The binder, a nanobody, covers a surface made mostly of loops on a thioredoxin-like fold domain-containing protein from Sphingobacteriia. The patch centers on a tryptophan, with charged side chains and accessible backbone around it. All structures and outcomes here are computed predictions, and none has been tested experimentally.

Target sequence, possibly one domain of the protein: MLRILIVFFFVLIQGSELSAQNRIVKFEEIKTLQEKEPKPIVVLIMTSWCKYCHAMKNTMTRDPKVAAVLNEKFYTVFLDAEDMNDIFFAGRTFKHKAGLHELARELGTQNGQVSYPTITVLNIKDEIIYQHDGFLNPRAMLFMLEKVSKN

Starting nanobody: QVQLVESGGGLVQAGGSLRLSCTASGRTSGIIAMAWFRQAPGKERDRVSAIHISDDSTWYHDSVKGRFTISRDNAKNTVYLQMNSLKPEDTAVYYCAALALVNPGSPKMRLYWGQGTQVTVSS

Co-folded model of the target and the binder:
């Protein structure tokens, strides 16, 4: 009597689920990107030594709902207010001056001062349409982005 | 609402040492980080070092790593920059800076500046 051993191999198909991360762009890329697909710009004005700024940067890059809205409906730029490099944007050159980049002053000033973190939203004509100074948690940021994208 | 006063600048020979101090006053309980910047002749102001108040984590510009040490004392309102092995290219006005909360419970910060202190390193 020959006993036949049947070995069943179960093939497990594992789907890899990666959360879409928001693509961060540079100011010098904006002109080319706008020519292909016009979108408003969300700018995070920050400093590299600001812990609340890093938390908000992480939300904008990796929070599933916030990153999805940013990736779909906006171009996202991080602006270090202490950036030492010249930035060409909207037909002008902006320079670092005395610890504050001129572009951070231009985009981030509210009531005569720049605070960190700051969100500034620009339309396709590079005009400021919204500003918020201070930290936004993921829910508050999502609410702001949805409101700004409808207008 | 934060005032910063630097001290300890001066003239020193190359290879020498200086210790800068910066004392904060006003709404100091909202300070979350302090830093040293410098502005050399003909250059823009650039960050040299920073320290976070909550955990004492530090950052150094590559041009000063291994030569400069940022620290603070137990009083929490004073930060130091120990500058060793000084070079002529370290000649600059050194500015103290602080990131401080504008209001308690609102994580909105401002950057505050001191008046600067001159450091001159002769060859």
């Amino acid at each position: 009597m020959l006993r036949i051993l049947i070995v069943f191999f179960f093939v497990l198909i594992q789907g890899s689920e990666l959360s879409a991360q928001n693509r961060i762009v540079k100011f010098e890329e904006i002109k080319t990107l706008q020519e292909k697909e016009p979108k408003p710009i969300v700018v995070l004005i920050m400093t590299s030594w600001c812990k609340y700024c890093h938390a908000m940067k992480n939300t904008m890059t990796r929070d599933p709902k916030v990153a999805a809205v940013l990736n779909e409906k906006f171009y996202t730029v991080f602006l270090d207010a202490e950036d030492m490099n010249d930035i060409f944007f909207a037909g002008r050159t902006f320079k670092h001056k005395a610890g504050l980049h001129e572009l951070a002053r231009e985009l981030g000033t509210q009531n005569g001062q720049v605070s960190y973190p700051t969100i500034t939203v620009l339309n396709i004509k590079d005009e400021i349409i919204y500003q918020h100074d201070g930290f936004l948690n993921p829910r508050a940021m999502l609410f702001m982005l949805e409101k700004v994208s409808k207008n | 609402q934060v005032q910063l006063v630097e001290s300890g600048g001066g003239l020193v020979q190359a290879g020498g040492s200086l210790r800068l101090s910066c004392t904060a006053s006003g709404r100091t309980s909202g300070i979350i980080a302090m830093a040293w910047f410098r502005q050399a002749p003909g250059k823009e102001r650039d960050r040299v070092s920073a320290i976070h108040i909550s955990d004492d984590s530090t950052w150094y510009h590559d041009s000063v790593k291994g030569r400069f040490t940022i620290s603070r004392d137990n009083a929490k309102n004073t930060v130091y920059l120990q500058m060793n092995s000084l070079k002529p290219e370290d000649t600059a006005v050194y500015y103290c800076a602080a990131l401080a909360l504008v209001n308690p419970g609102s994580p909105k910060m401002r950057l505050y500046w001191g008046q600067g202190t001159q450091v001159t390193v002769s060859s």

Numbering is sequential along each chain and follows no antibody scheme. Initially, the target's Trp49 is enclosed by binder residues Ala33, Ala35, Phe37, Arg47, Ala50, Leu99 and Leu111. The binder's CDR2 meets target Lys51, while CDR3 forms backbone hydrogen bonds with target Tyr116 and Phe135. Each round mutates the template, the best binder so far, and is compared with it.

## Round 1

The combination of p.Ser54Tyr in CDR2 with p.Ala97Met and p.Arg110Gln in CDR3 ranks far lower. The model cannot place this variant reliably, so its contacts are unknown. In the template, Ser54 and Ala97 only graze target Lys51 and Trp49, respectively, while Arg110 hydrogen-bonds to target Gln113 and Ser115. Crowding by the larger residues or loss of arginine's reach could be responsible.

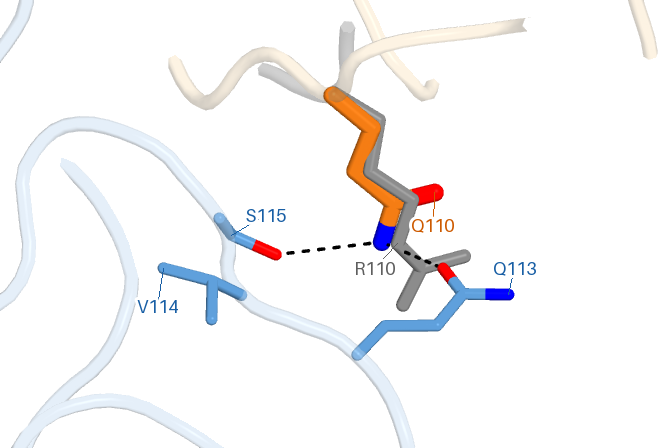
Close-up of p.Arg110Gln, with the old side chain gray, the new one orange, and target Gln113, Val114 and Ser115 blue. Throughout, dashed lines are the polar contacts of just the one model drawn; the text follows the consensus of the predictions, so the two can differ.

## Round 2

Together, p.Met34Val in CDR1, p.Asp55Trp in CDR2 and p.Lys108Asp in CDR3 are strongly disfavored by the calculation. Again, no dependable binding geometry emerges. Met34 has little contact with the target, but Asp55 forms a salt bridge with target Lys51, as Lys108 does with target Asp133. Tryptophan cannot supply that charge, and aspartate at 108 may repel Asp133.

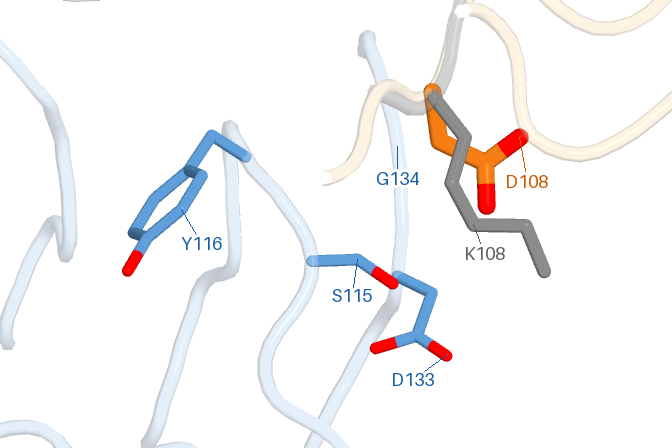
The p.Lys108Asp mutation beside target Ser115, Tyr116, Asp133 and Gly134.

## Round 3

With p.Ala35Tyr in CDR1 and p.Leu101Ile and p.Lys108His in CDR3, the nanobody is much less likely to bind, by the model. Its placement is too uncertain to assign contacts. Ala35 already lies against target Trp49, so a tyrosine may not fit. Histidine at 108 is also shorter than lysine and mostly uncharged, while Leu101 only brushes target Tyr52 to begin with.

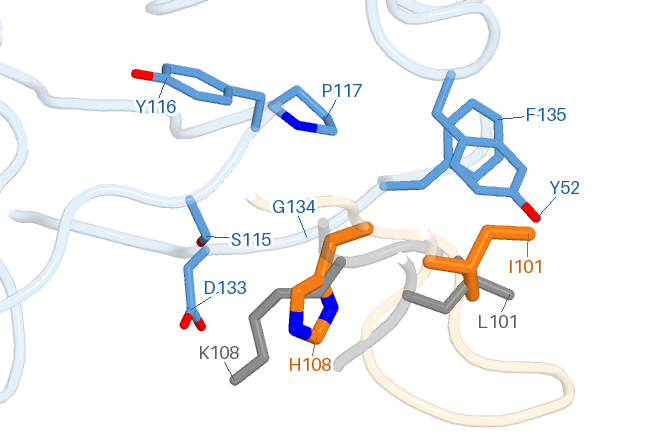
The p.Lys108His and p.Leu101Ile mutations with target Tyr52, Ser115, Asp133, Gly134 and Phe135.

## Round 4

A variant carrying p.Ser54Asn, p.Leu101Arg and p.Pro107Asn ranks lower. Asn54 finds no lasting partner, but Arg101 packs against and hydrogen-bonds to target Tyr52. In CDR3, Asn107 keeps proline's backbone bond to target Phe135 and adds a hydrogen bond there, while exchanging target Tyr52 for Gly134 as a packing partner. Binder Met109 leaves target Cys50, and binder Arg110 loses its bond to target Ser115. Proline's rigidity may matter more to this loop than extra hydrogen bonds.

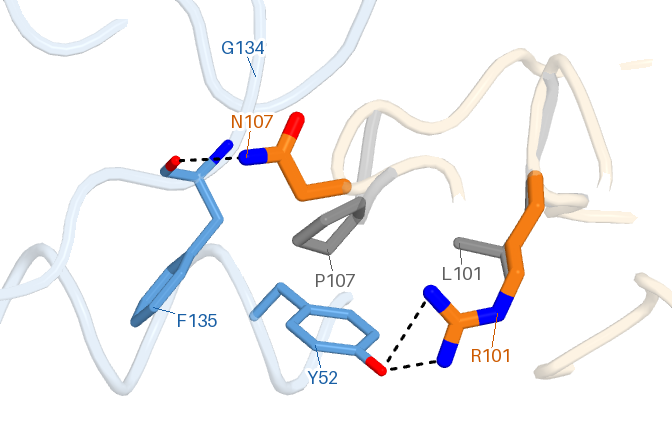
The p.Pro107Asn and p.Leu101Arg mutations near target Tyr52, Gly134 and Phe135.

## Round 5

Introducing p.Ala33Pro in CDR1 with p.Leu99Phe and p.Arg110Met in CDR3 gives a far lower rank. Pro33 still touches target Trp49, and Phe99 adds target Tyr116 to leucine's contacts with Trp49 and Cys50. However, binder Ala35 and Phe37 separate from Trp49, and Phe37 also leaves target Glu82, suggesting that the added bulk disturbs the pocket. Met110 rests against target Gln113 without arginine's hydrogen bonds.

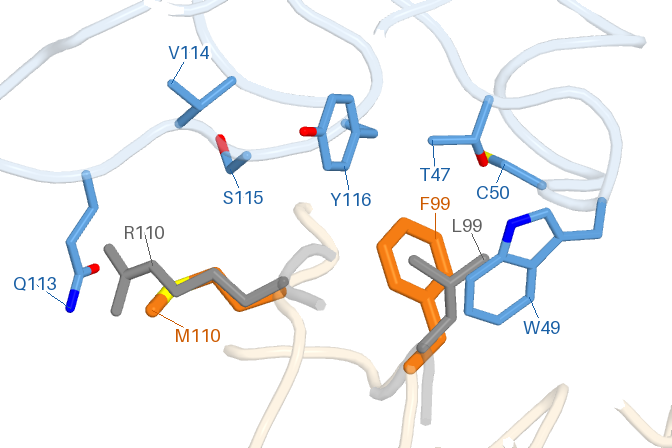
The p.Leu99Phe and p.Arg110Met mutations with target Trp49, Cys50, Gln113, Ser115 and Tyr116.

## Round 6

The pair p.Ser54Glu and p.Ala98Gln is disfavored by the calculation. Glu54 gains a salt bridge with target Lys51, whereas Gln98 in CDR3 loses alanine's marginal contact with target Trp49. Binder Pro107 comes away from target Tyr52, and binder Arg110 loses its hydrogen bond to target Gln113. A shift in CDR3 may outweigh the new charge pairing.

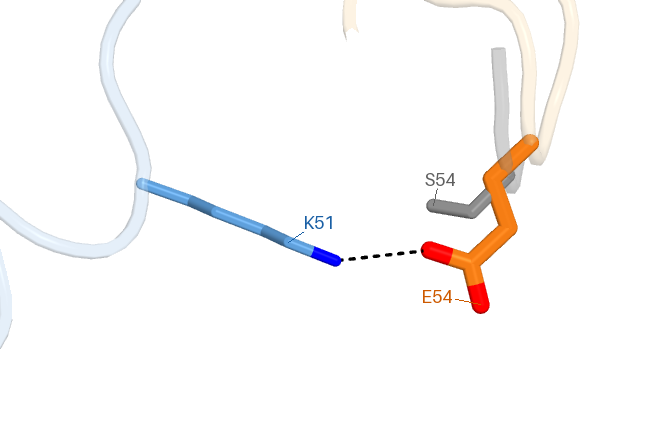
The p.Ser54Glu mutation next to target Lys51.

## Round 7

Combining p.Ala35Trp, p.Leu99Phe and p.Met109Ile makes binding much less likely, by the model. Both new rings touch target Trp49, but binder Ala33 and Phe37 no longer do, and Phe37 again leaves target Glu82. The pocket appears overfilled. In CDR3, Ile109 retains the backbone bond to target Tyr116 but loses methionine's contact with target Tyr52.

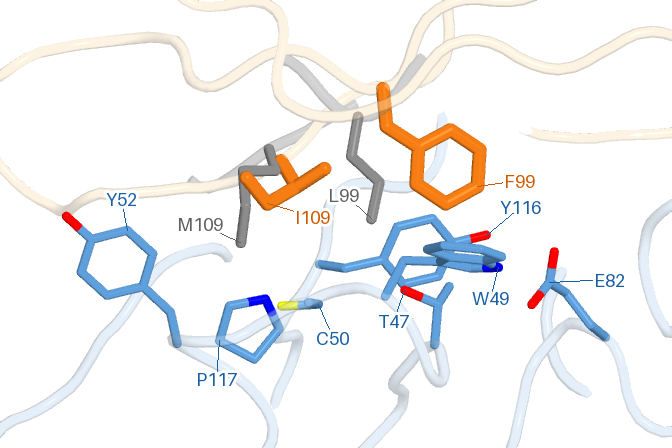
The p.Met109Ile and p.Leu99Phe mutations with target Thr47, Trp49, Cys50, Tyr52 and Tyr116.

## Round 8

The CDR3 mutations p.Ser106Thr and p.Leu111Ile rank higher and enter the template. Like serine, Thr106 has no persistent target contact. Ile111 keeps leucine's contact with target Trp49 and also reaches target Tyr116, while binder Ala97 settles against Trp49. Changing the branching without adding volume plausibly improves the fit, although Thr106 may also contribute.

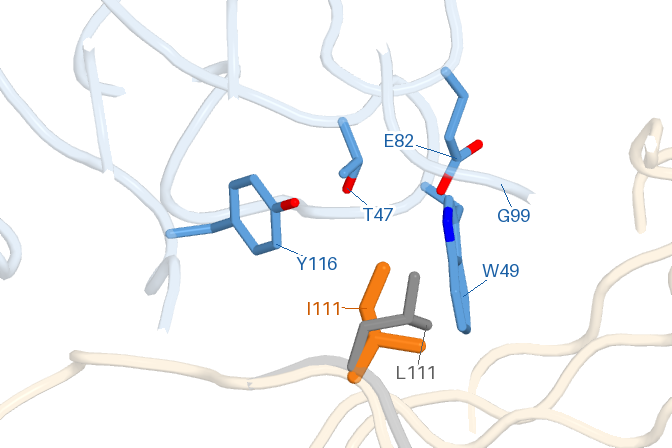
The p.Leu111Ile mutation among target Thr47, Trp49, Glu82, Gly99 and Tyr116.

## Round 9

The set p.Met34Val, p.Ser54Asp and p.Lys108Thr is favored by the calculation and becomes the template. Val34 remains marginal to the interface, while Asp54 joins binder Asp55 in pairing with target Lys51. Thr108 gives up the salt bridge and the contact with target Ser115, yet still lies against target Asp133 and Gly134. Binder Thr106 and Met109 gain packing with target Gly134 and Tyr116, respectively, and binder Ala50 leaves Trp49. The salt bridge at 108 thus appears dispensable, and Val34 is unlikely to explain round 2 alone.

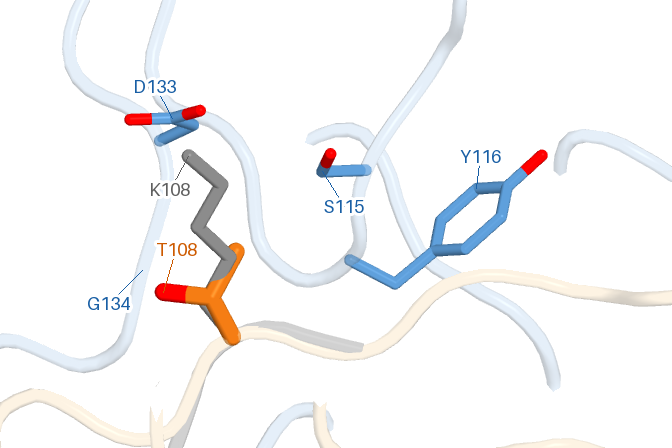
The p.Lys108Thr mutation beside target Ser115, Tyr116, Asp133 and Gly134.

## Round 10

With p.Ala100Leu, p.Thr106Ile and p.Met109Gln, all in CDR3, the rank is essentially unchanged, and the template stays. Position 100 remains clear of the target, and Ile106 touches target Gly134 as threonine does. Gln109 keeps the contact with target Tyr52 and the backbone bond to target Tyr116. It trades packing against Tyr116 for another hydrogen bond to that residue's backbone, perhaps an even exchange.

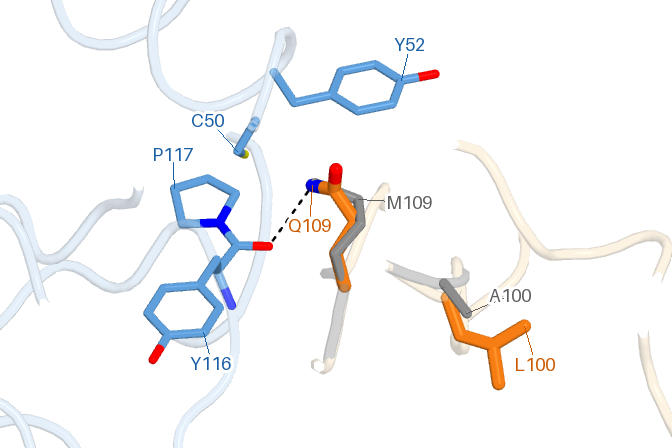
The p.Met109Gln and p.Ala100Leu mutations with target Cys50, Tyr52, Tyr116 and Pro117.

## Round 11

Adding p.Ile32Gln in CDR1, p.Ile53Met in CDR2 and p.Gly105Glu in CDR3 makes the nanobody more likely to bind, by the model, and all are carried forward. Gln32 only grazes target Tyr52, against which isoleucine packs. Positions 53 and 105 have no consistent partner before or after, and binder Thr106 leaves target Gly134. The contacts do not explain the gain.

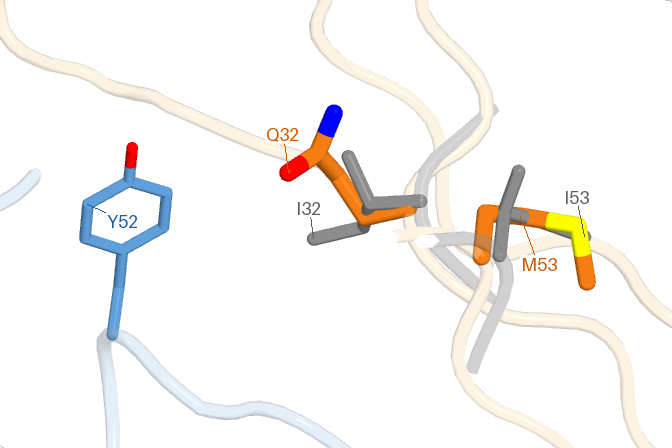
The p.Ile32Gln and p.Ile53Met mutations with target Tyr52.

## Round 12

The calculation strongly disfavors p.His52Phe with p.Leu99Tyr and p.Ile111Met. In CDR2, Phe52 packs against target Trp49 but lacks histidine's hydrogen bond to its backbone and contact with target Lys51. Tyr99 gains a hydrogen bond to target Thr47 and reaches target Tyr116, while Met111 loses Trp49. Binder Phe37 separates from target Trp49 and Glu82, as in both earlier variants with a ring at 99, again suggesting crowding.

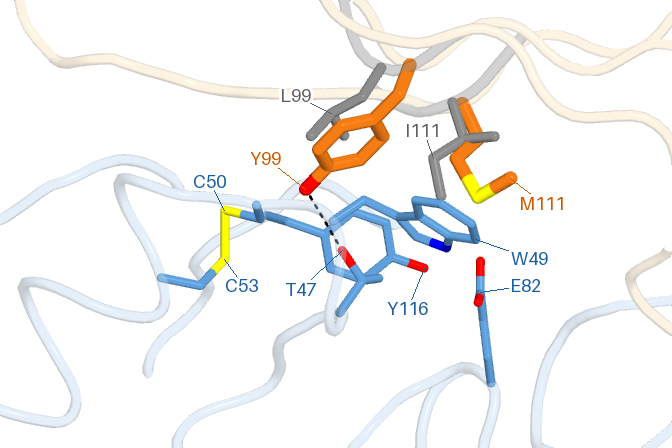
The p.Leu99Tyr and p.Ile111Met mutations with target Thr47, Trp49, Cys50, Glu82 and Tyr116.

## Round 13

The variant with p.Asp54Asn, p.Leu99Glu and p.Ile111Val ranks lower. Neutral Asn54 loses the salt bridge to target Lys51. Glu99 keeps leucine's packing partners and hydrogen-bonds to target Thr47, but placing a charge in this largely nonpolar pocket is probably costly. Val111 still touches target Trp49 and Tyr116, though with less volume than isoleucine.

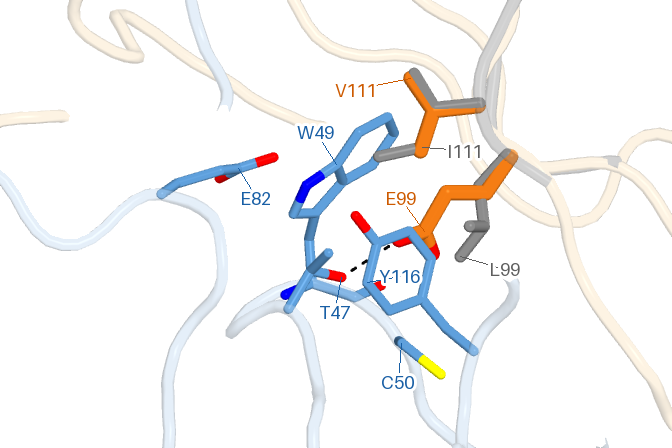
The p.Leu99Glu and p.Ile111Val mutations with target Thr47, Trp49, Cys50 and Tyr116.

## Round 14

Binding is less likely, by the model, with p.His52Asn, p.Ser57Thr and p.Leu99Ile. Asn52 loses histidine's contacts with target Trp49 and Lys51, and nearby Thr57 loses serine's slight touch on Lys51. Ile99 retains leucine's partners. In the framework, binder Arg45 loses its backbone bond to target His96, and binder Glu44 replaces Asp46 against target Met84. The shorter side chain at 52 may leave the binder less well anchored.

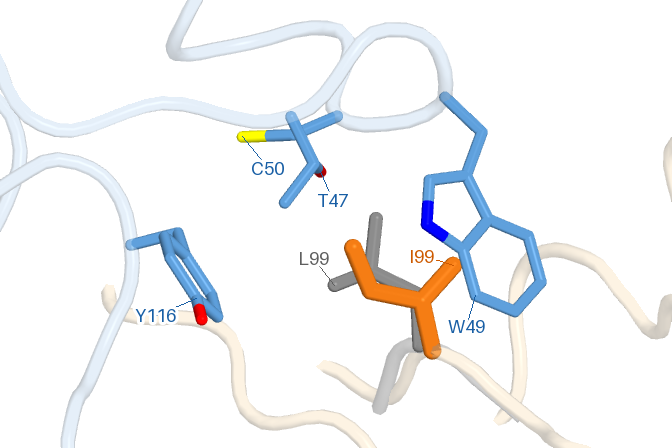
The p.Leu99Ile mutation among target Thr47, Trp49, Cys50 and Tyr116.

## Round 15

The mutations p.Asp54Glu, p.Ser57Lys and p.Ala97Pro are together disfavored by the calculation. Glu54 preserves the salt bridge with target Lys51, and Pro97 still touches target Trp49. Lys57 finds no stable partner, and binder Asp46 leaves target Met84. These contacts explain little, though lysine may offset the negative charge of CDR2 and proline may strain the base of CDR3.

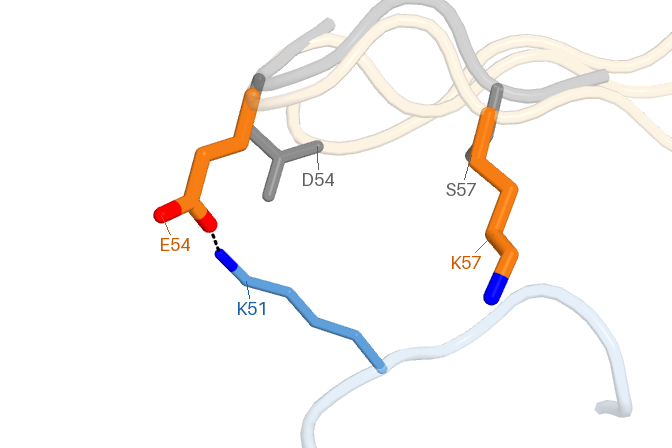
The p.Asp54Glu and p.Ser57Lys mutations near target Lys51.

## Final design and target preferences

The best design is the template from round 11, which ranks far higher than the start and has a confidently predicted interface. It carries p.Ile32Gln, p.Met34Val, p.Ile53Met, p.Ser54Asp, p.Gly105Glu, p.Ser106Thr, p.Lys108Thr and p.Leu111Ile.

Final nanobody: QVQLVESGGGLVQAGGSLRLSCTASGRTSGIQAVAWFRQAPGKERDRVSAIHMDDDSTWYHDSVKGRFTISRDNAKNTVYLQMNSLKPEDTAVYYCAALALVNPETPTMRIYWGQGTQVTVSS

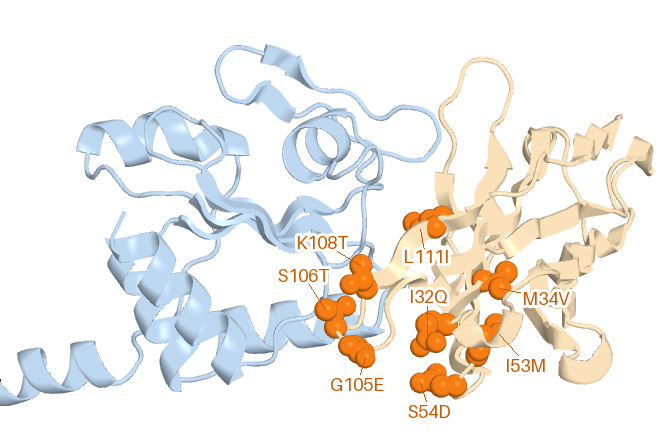
The final complex, with the target pale blue, the binder pale orange, and side chains that differ from the start as orange spheres.

Because mutations are made in groups, preferences at single positions are inferences. The predictions favor enclosing target Trp49 with small residues at binder positions 33, 35 and 97, alongside Phe37, Leu99 and Ile111. They also favor His52 bonded to the Trp49 backbone, and aspartates at 54 and 55 facing target Lys51.

In CDR3, the favored designs retain backbone bonds from Pro107 to target Phe135 and from Met109 to target Tyr116, with glutamine apparently tolerated at 109. Neutral threonine suffices at 108, and Arg110 hydrogen-bonds to target Ser115. The unmutated framework also carries the interface, with Arg47 pairing with target Glu82, and Glu44, Arg45 and Trp113 engaging the target loop from His96 to Gly99.

The predictions argue against aromatic residues at binder positions 35 and 99, a charge at 99 or an acid at 108, and replacement of His52 or Arg110. They give little reward for new polar contacts that come at the expense of existing packing, especially around target Trp49.